Editing a minibinder against a YceI-like protein

The target was a lipid/polyisoprenoid-binding YceI-like domain-containing protein from Bacteroidota.

Target sequence: MKYTLLFLSVLLCNLTTYSQNVNSSKSKVEFEISNFRVNTVEGFFNEMTGNVIFDEDDLSSSKFDVCISTSTVNTGNEKRDDHLKNEDFFDVEKYPKICFISNEIIKDGDKFIAKGKLMAHGVTKNTNIYFIKNSDSLSGEMKINRLDFDIGKDTGTFTVGDEVNIKIFCFLNNE

Starting binder sequence: SETERQERLEKIAEKVAERVKAAGPKEDEMEAMIMSLIAKELRAAGEDPDDPDNITMTLRFLQKFLPF

Co-folded model of the target and the binder:
């Protein structure tokens, strides 16, 4: 009885310490990149996890700390998705997550800017996400160069463009 | 018809992809090889190799056969 009750207490504490407010089933990151100059490849990542605190009236208390799972990459082409998971692109076995951690959130007209660090493929870069708040979500956009993160570094820009346009859809659980 | 033309262009793209895979070009050779092979196969199939629509459509189909 004593040990059973103690075990349950420890388990309940651990569950509460891992609580996250990002809705993993609704949240995703979409991307576009050129292919053979004339094509647009569209894809997404999901299984977003982490915590998002956003108070429009107190930006200094606001914080984004979110990740997606690289193994969830989906461009609608199974051969391409398998290639993207390999060592020369996302290398999902070594780098299972892409994460963003905000340093500062500021207002920019009718939008906001999350200034922070993007961590992808073992590379960390200062990056801005431009976003808006909806009723139960945050919608963001950013543009990166994949070669700054050594993603597909041996693949030329005719074959796969270097500029990646990104849209972020972060839904929050009930507050 | 336009459907038949698109089917020919798709077959051309498949041939180009097969030759590119077999040749294994370096990345700085990739664009030149692809464009040369597209022009060659367009001409062989009786399609205008200088028509931008033929080139663009063949490149669009190429995505299907080269996994990038």
């Amino acid at each position: 009885m004593k040990y059973t009750l103690l075990f349950l207490s420890v388990l309940l504490c651990n569950l509460t310490t891992y609580s996250q407010n990002v809705n993993s089933s609704k949240s995703k990151v979409e991307f576009e990149i050129s292919n053979f100059r004339v094509n647009t490849v569209e894809g997404f990542f999901n299984e977003m996890t982490g915590n998002v605190i956003f108070d429009e009236d107190d930006l200094s208390s606001s914080k984004f700390d979110v990740c997606i799972s690289t193994s969830t990459v989906n461009t609608g082409n199974e051969k391409r998705d398998d290639h993207l998971k390999n060592e020369d692109f996302f290398d999902v076995e070594k780098y299972p997550k892409i994460c963003f951690i905000s340093n500062e959130i500021i207002k920019d007209g009718d939008k906001f800017i999350a200034k922070g660090k993007l961590m992808a493929h073992g590379v960390t870069k200062n990056t801005n996400i431009y976003f808006i708040k909806n009723s139960d979500s945050l919608s963001g956009e950013m543009k990166i160069n994949r070669l700054d993160f050594d993603i597909g570094k041996d693949t030329g820009t005719f074959t796969v463009g270097d500029e990646v346009n990104i849209k972020i859809f972060c839904f929050l659980n009930n507050e | 018809s336009e459907t038949e033309r698109q089917e020919r262009l798709e077959k051309i793209a498949e041939k180009v992809a097969e030759r590119v895979k077999a040749a294994g070009p370096k990345e700085d050779e990739m664009e030149a090889m692809i464009m040369s092979l597209i022009a060659k196969e367009l001409r062989a199939a009786g399609e205008d190799p200088d028509d931008p629509d033929n080139i663009t459509m063949t490149l669009r189909f190429l995505q299907k056969f080269l996994p990038f």

All structures and binding effects described here are model predictions, and none should be taken as an experimental finding.

The first candidate combined E27Q, L62P and F68I. In the starting binder, E27 in helix 2 lay against target T155 and G156, and L62 in helix 3 touched target F36. The C-terminal F68 rested on target H83, T155, T159 and V160, with its backbone hydrogen-bonded to target R80. This variant was predicted to behave as a compromised binder, and the starting design remained the baseline. No reliable bound structure emerged. Losing the terminal ring or the leucine next to target F36 could each have been costly, but the edits were not tested separately.

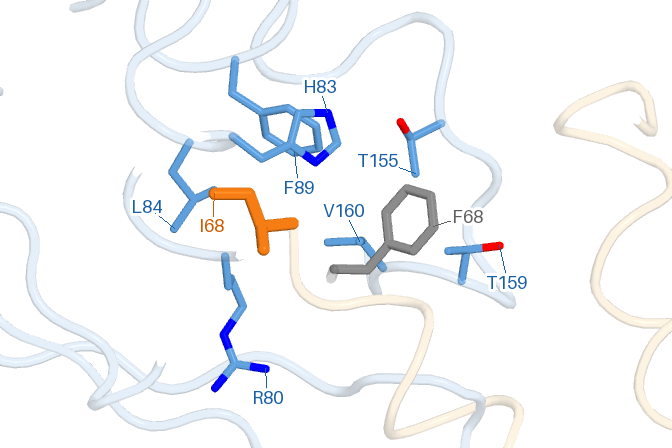
F68I, with the variant laid onto the earlier design's pose near target R80, H83, T159 and V160; in close-ups the old side chain is gray, the new one orange and target residues blue. The close-ups each come from a single predicted structure, whose polar contacts are dashed; some don't hold up in repeat predictions, and the text doesn't count them.

Next came E27D, L66I and F68H. The binder's E27 and F68 had the contacts just described, while L66, in the terminal loop, leaned on target F36. Placed in the baseline, these edits shifted predicted binding unfavorably and were dropped. The model again could not place the binder with confidence. Histidine keeps a ring but is smaller and more polar than phenylalanine, so it may have filled the terminal site less well, though the other edits could share the blame.

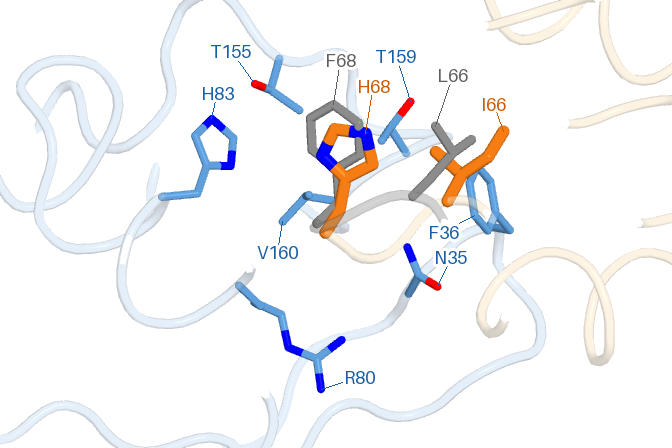
F68H and L66I, shown with target F36, R80, H83, T159 and V160.

Another candidate carried K40E, E47D and F68Y. Neither the binder's K40, in helix 2, nor its loop residue E47 had a steady target contact, whereas F68 sat against target H83 and the loop from T155 to V160. The edits appeared to help predicted binding greatly, and all three entered the baseline. Y68 kept the phenylalanine's packing partners and added target F36, and its backbone hydrogen bond now went to target N35. The binder's Q63 gained contact with target F36 and a hydrogen bond to N39, while binder R60 gave up a bond to the backbone of target V38 and leaned on N39. Tyrosine, an aromatic ring with a polar tip, plausibly suited this mixed polar and nonpolar site. E40 and D47 still made no steady contact, but an indirect contribution from them could not be excluded.

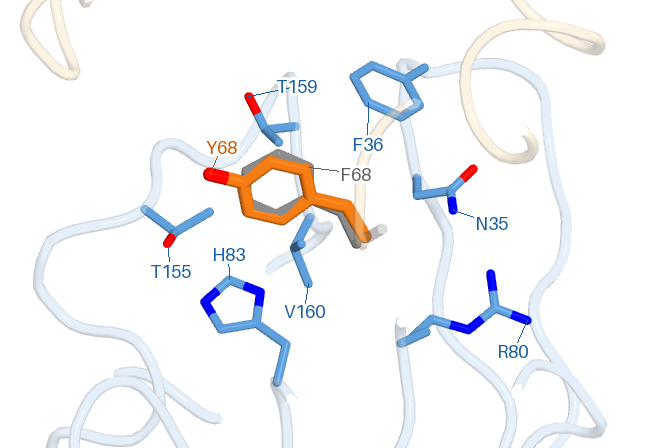
F68Y, shown with target N35, F36, R80, H83, T155, T159 and V160.

Q63P was then examined alone. The binder's Q63, late in helix 3, hydrogen-bonded to target N35, N39 and R80 and lay against F36 and N39. The prediction was enhanced binding, and the edit was carried forward. P63 stayed on target F36 and made a backbone hydrogen bond to target N77, while binder R60 loosened its contact with target N39. Proline often disrupts helices, but this close to a helix end it may have helped set the path of the terminal loop. The glutamine's hydrogen bonds were evidently dispensable in the model.

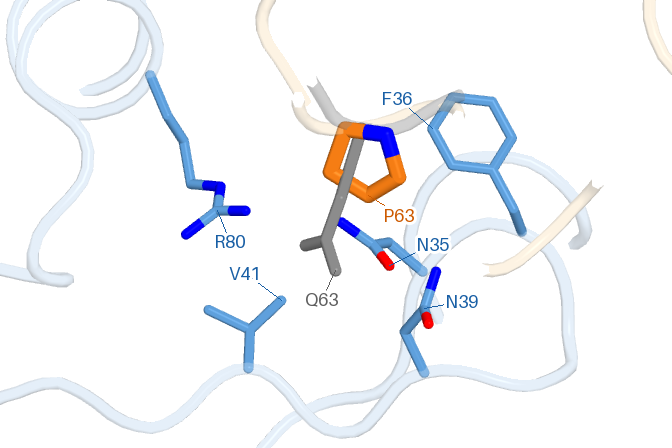
Q63P, shown with target N35, F36, N39 and R80.

The following candidate contained Q6E and I12V in helix 1 and P49G in a loop. None of these binder positions touched the target steadily. The variant behaved as a weaker binder in the prediction and was set aside. The new residues made no steady contact either, yet binder P63 lost its bond to target N77 and binder P67 its packing on target H83. Direct contacts did not explain this. A smaller side chain in the helix or a more flexible loop may have unsettled the binder's fold.

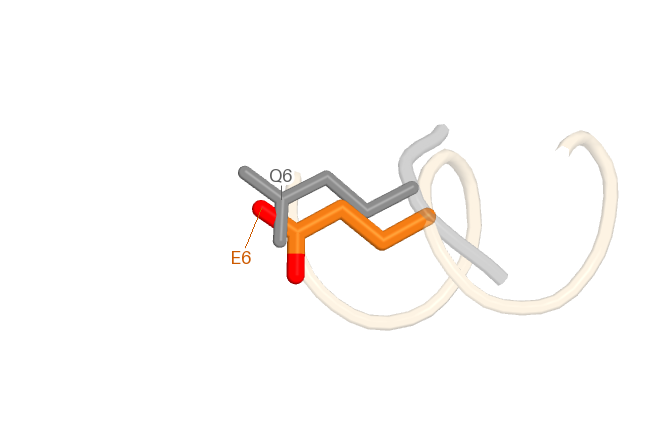
Q6E, with no target residue close enough to be drawn.

E31Q, I34V and Y68M were introduced together. In binder helix 2, E31 formed a salt bridge with target R37 and lay on F158, while I34 touched target F36 and F158. The binder's Y68 occupied the site lined by target F36, H83 and V160. In the baseline, this set moved predicted binding sharply downward, and it was not kept. There was no dependable pose to inspect. Glutamine lacks the charge for a salt bridge and methionine lacks a flat ring, so either loss could have mattered.

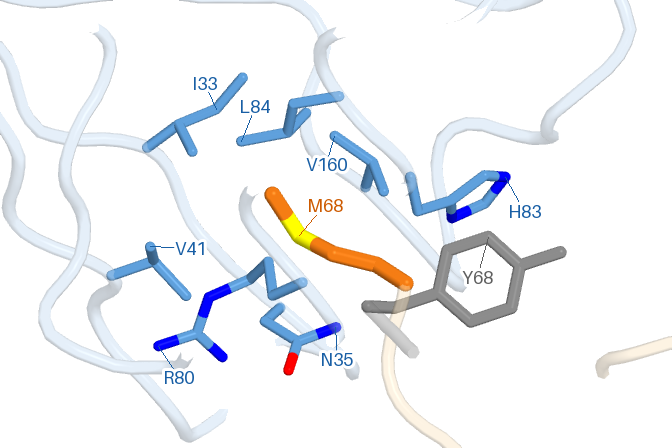
Y68M, shown with target N35, R80, H83, L84 and V160.

A further candidate joined E31Y, I34Y and R60L. The binder's E31 paired with target R37, I34 lay against target F36 and F158, and R60 in helix 3 only grazed target V38 and N39. Predicted binding appeared to suffer badly, so the baseline stood. Y31 packed against target R37 and F158, Y34 kept the isoleucine's partners, and L60 settled on target V38 and N39. The salt bridge was gone, however, as was the bond from binder P63 to target N77. Added hydrophobic bulk apparently did not make up for the lost charge pair, and it may also have crowded the interface.

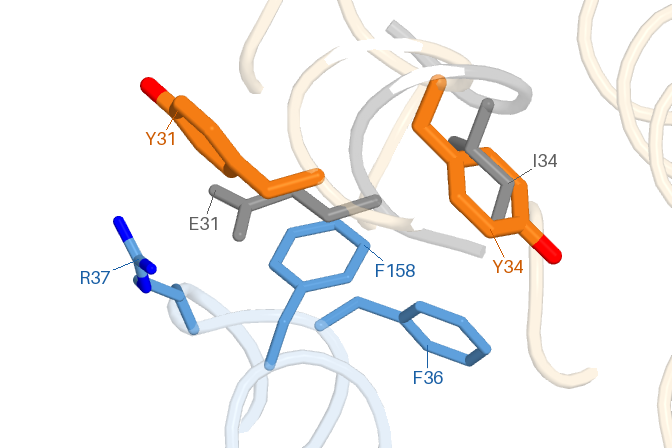
E31Y and I34Y, shown with target F36, R37 and F158.

Then E27D, E31T and R60K were tried. The binder's E27 now rested on target D154 and T155, E31 contacted target R37 and F158, and R60 brushed target V38 and N39. The model called for greatly reduced binding, and the edits were discarded. D27 touched target D154 and hydrogen-bonded to the backbone of T155 and G156, while K60 packed on target V38. T31 retained target F158 but no longer engaged R37. Binder P67 moved its packing from target H83 to R80, and binder P63 lost its bond to target N77. The missing salt bridge was again a likely cause, one that the new hydrogen bonds did not offset.

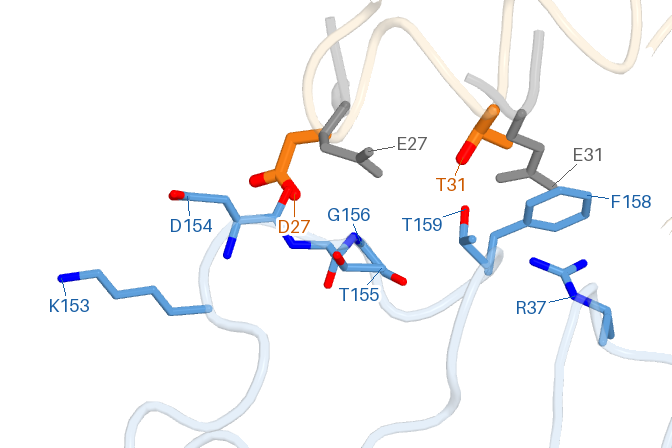
E27D and E31T, shown with target R37, D154, T155, G156 and F158.

The next variant bore E31M, L59Y and Y68F. Besides the binder's salt-bridging E31 and terminal Y68, this changed L59 in helix 3, which lay on target V38 and hydrogen-bonded through its backbone to target N39. It was predicted to be a severely compromised binder and was not retained. No trustworthy pose was obtained. Phenylalanine at position 68 had supported a bound structure in the starting design, so the uncharged residue at 31 or the bulkier one at 59 probably contributed.

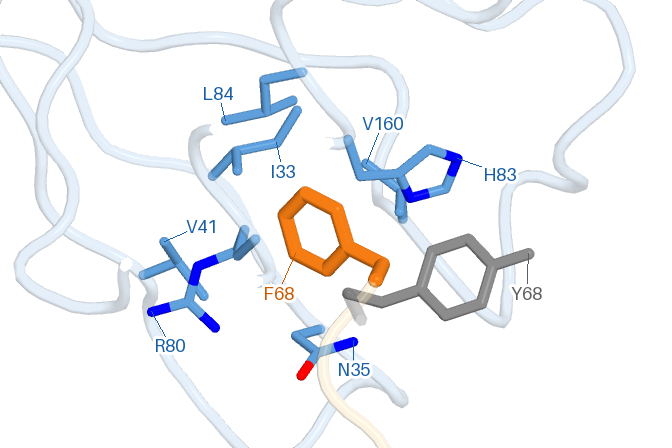
Y68F, shown with target N35, R80, H83, L84 and V160.

E31D, T56V and P67M formed another candidate. The binder's E31 reached target R37, T56 in helix 3 touched target V38, and P67 in the terminal loop both packed on and backbone-bonded to target H83. Added to the baseline, they shifted computed binding very unfavorably and were left out. The binder's placement became uncertain. Aspartate keeps the charge but may be too short to reach the arginine, and removing the proline could have loosened the tail. Neither explanation was isolated.

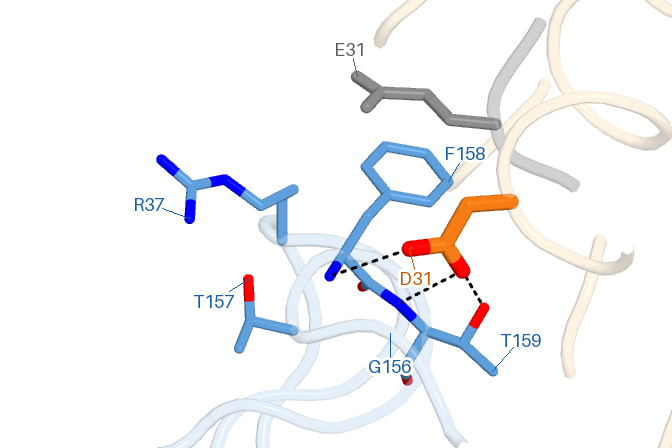
E31D, shown with target R37, T157, F158 and T159.

Y68R was tested by itself. The binder's tyrosine packed on target F36, H83, T155, T159 and V160, with backbone hydrogen bonds to target N35 and R80. The edit seemed to hurt predicted binding severely, and tyrosine stayed. The model found no convincing pose, and here the loss could be assigned to one position. Arginine probably could not reproduce the ring's packing, and it would have brought a positive charge close to target R80.

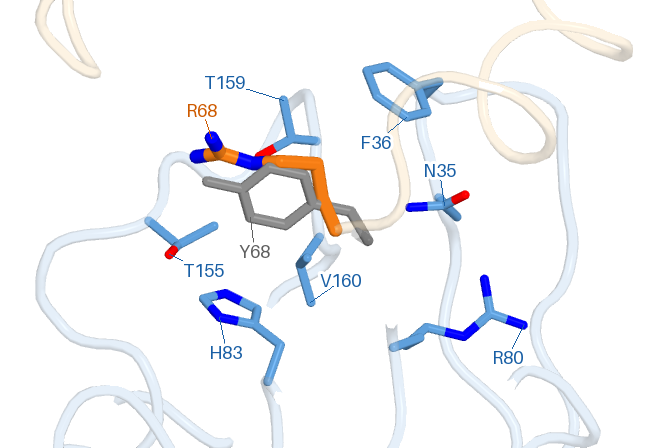
Y68R, shown with target N35, F36, R80, H83 and V160.

Another set comprised L59R, P63A and Y68D. The binder's L59 contacted target V38 and N39, P63 contacted target F36 and N77, and Y68 filled the site beside target H83. The computed verdict was much reduced binding, leaving the baseline unchanged. No pose was reliable. Two hydrophobic contacts had been handed to charged side chains and a rigid proline removed, any of which might have been damaging.

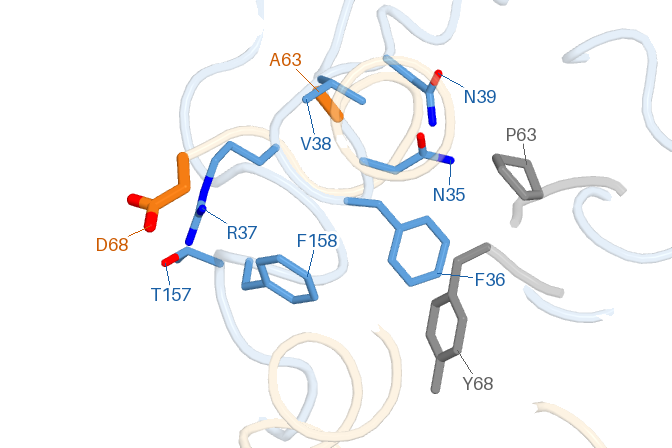
Y68D and P63A, with the variant laid onto the earlier design's pose near target N35, F36, V38 and N39.

E27P, I34V and R60K were then combined. The binder's E27 lay on target D154 and T155, I34 on target F36 and F158, and R60 just skimmed target V38 and N39. This variant was predicted to behave as an improved binder and became the baseline. P27 kept only target D154, V34 kept only target F158, and K60 remained marginal, while binder M30 gained packing on target F158. Removing a negative charge beside target D154, or making room around F158, may have helped, but no single edit could be credited. I34V and R60K had both appeared in poorly faring candidates that also replaced E31, a reminder that a group's result does not condemn each member.

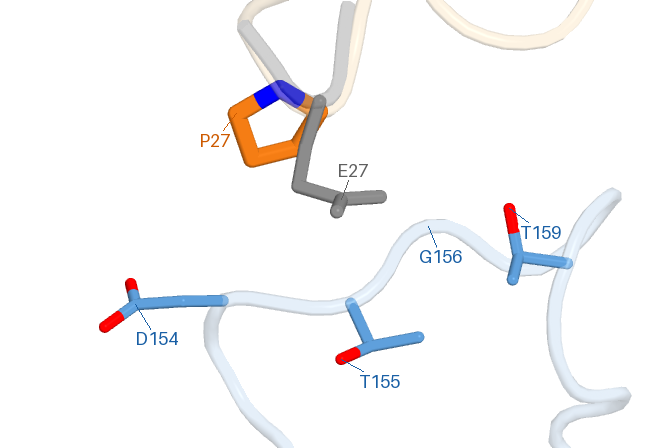
E27P, shown with target D154, T155, G156 and T159.

The next candidate carried M30L, E31A and K60H. The binder's M30 and E31 both touched target F158, E31 also paired with target R37, and K60 made only glancing contact with target V38 and N39. In the baseline, these edits shifted predicted binding strongly for the worse and were not adopted. L30 moved to target T159, A31 kept target F158, H60 hydrogen-bonded to target N39, and binder M35 gained contact with target F158. The aromatic ring thus stayed covered while the salt bridge vanished, again suggesting that the charge pair mattered.

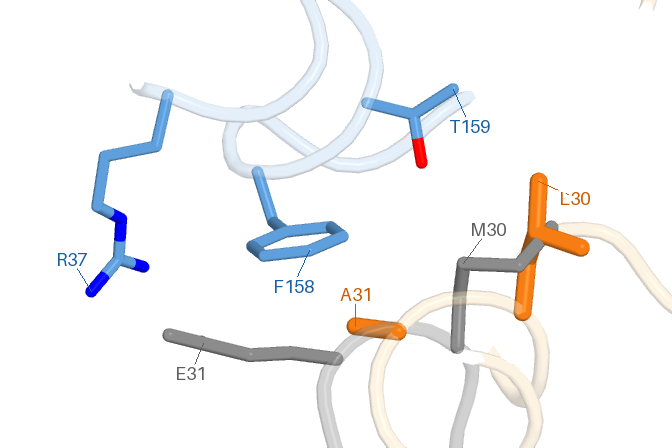
E31A and M30L, shown with target R37, F158 and T159.

P27K, M35R and L62F were also tried together. The binder's P27 touched target D154, M35 in helix 2 had no steady contact, and L62 lay on target F36. The set seemed about neutral for predicted binding, so the baseline was kept. K27 hydrogen-bonded to the backbone of target K153 and packed along D154, T155 and G156. F62 stayed on target F36 and binder K60 gained packing on target V38, but R35 put a positive charge near target R37. That repulsion may have cancelled gains elsewhere, or each edit may simply have mattered little.

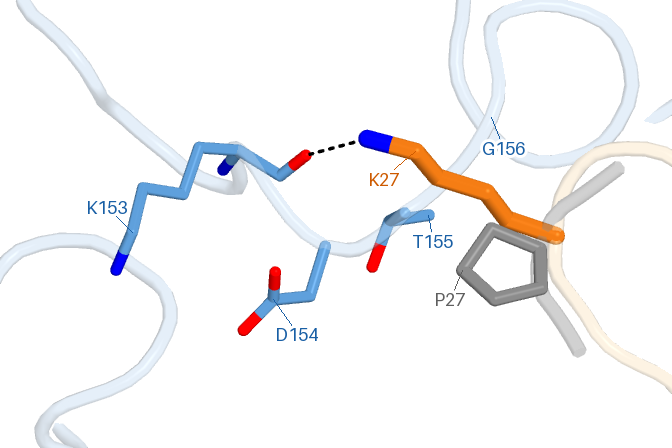
P27K, shown with target K153, D154, T155 and G156.

The best design overall carried E27P, I34V, K40E, E47D, R60K, Q63P and F68Y. It had a confidently modelled interface and was predicted to bind far better than the starting design.

Final binder sequence: SETERQERLEKIAEKVAERVKAAGPKPDEMEAMVMSLIAEELRAAGDDPDDPDNITMTLKFLPKFLPY

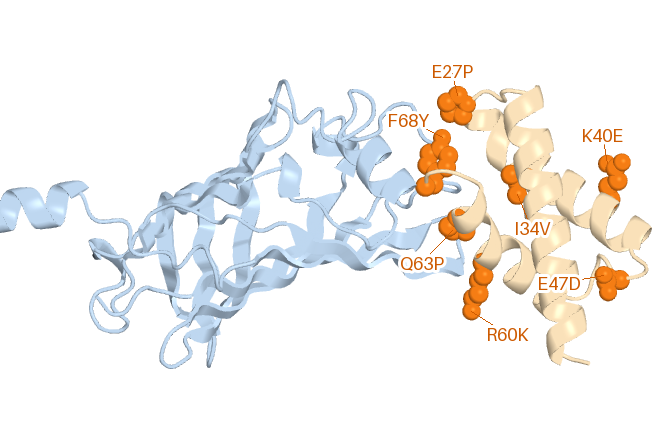
The whole final complex, with the target pale blue, the binder pale orange and side chains that differ from the start as orange spheres.

For this target, the predictions favored an aromatic residue at binder position 68, with tyrosine in the best design lying against target F36, H83, F89, T155, T159 and V160. They also favored glutamate at binder position 31, opposite target R37. Every candidate that replaced it fared far worse, although each carried other edits too.

Around these anchors, the favored surface was largely nonpolar. Binder M30, V34 and L59 covered target F158, T56 and L59 met target V38, and L62, P63 and L66 surrounded target F36, while P67 rested on target K79 and H83. Proline was preferred to glutamine at binder position 63, and positions 27 and 60 appeared more permissive. The predictions argued against arginine at binder position 68 and, less directly, against other replacements that lose its six-membered ring. They also discouraged trading the salt bridge for extra packing or hydrogen bonds, and assuming that edits away from the interface are harmless.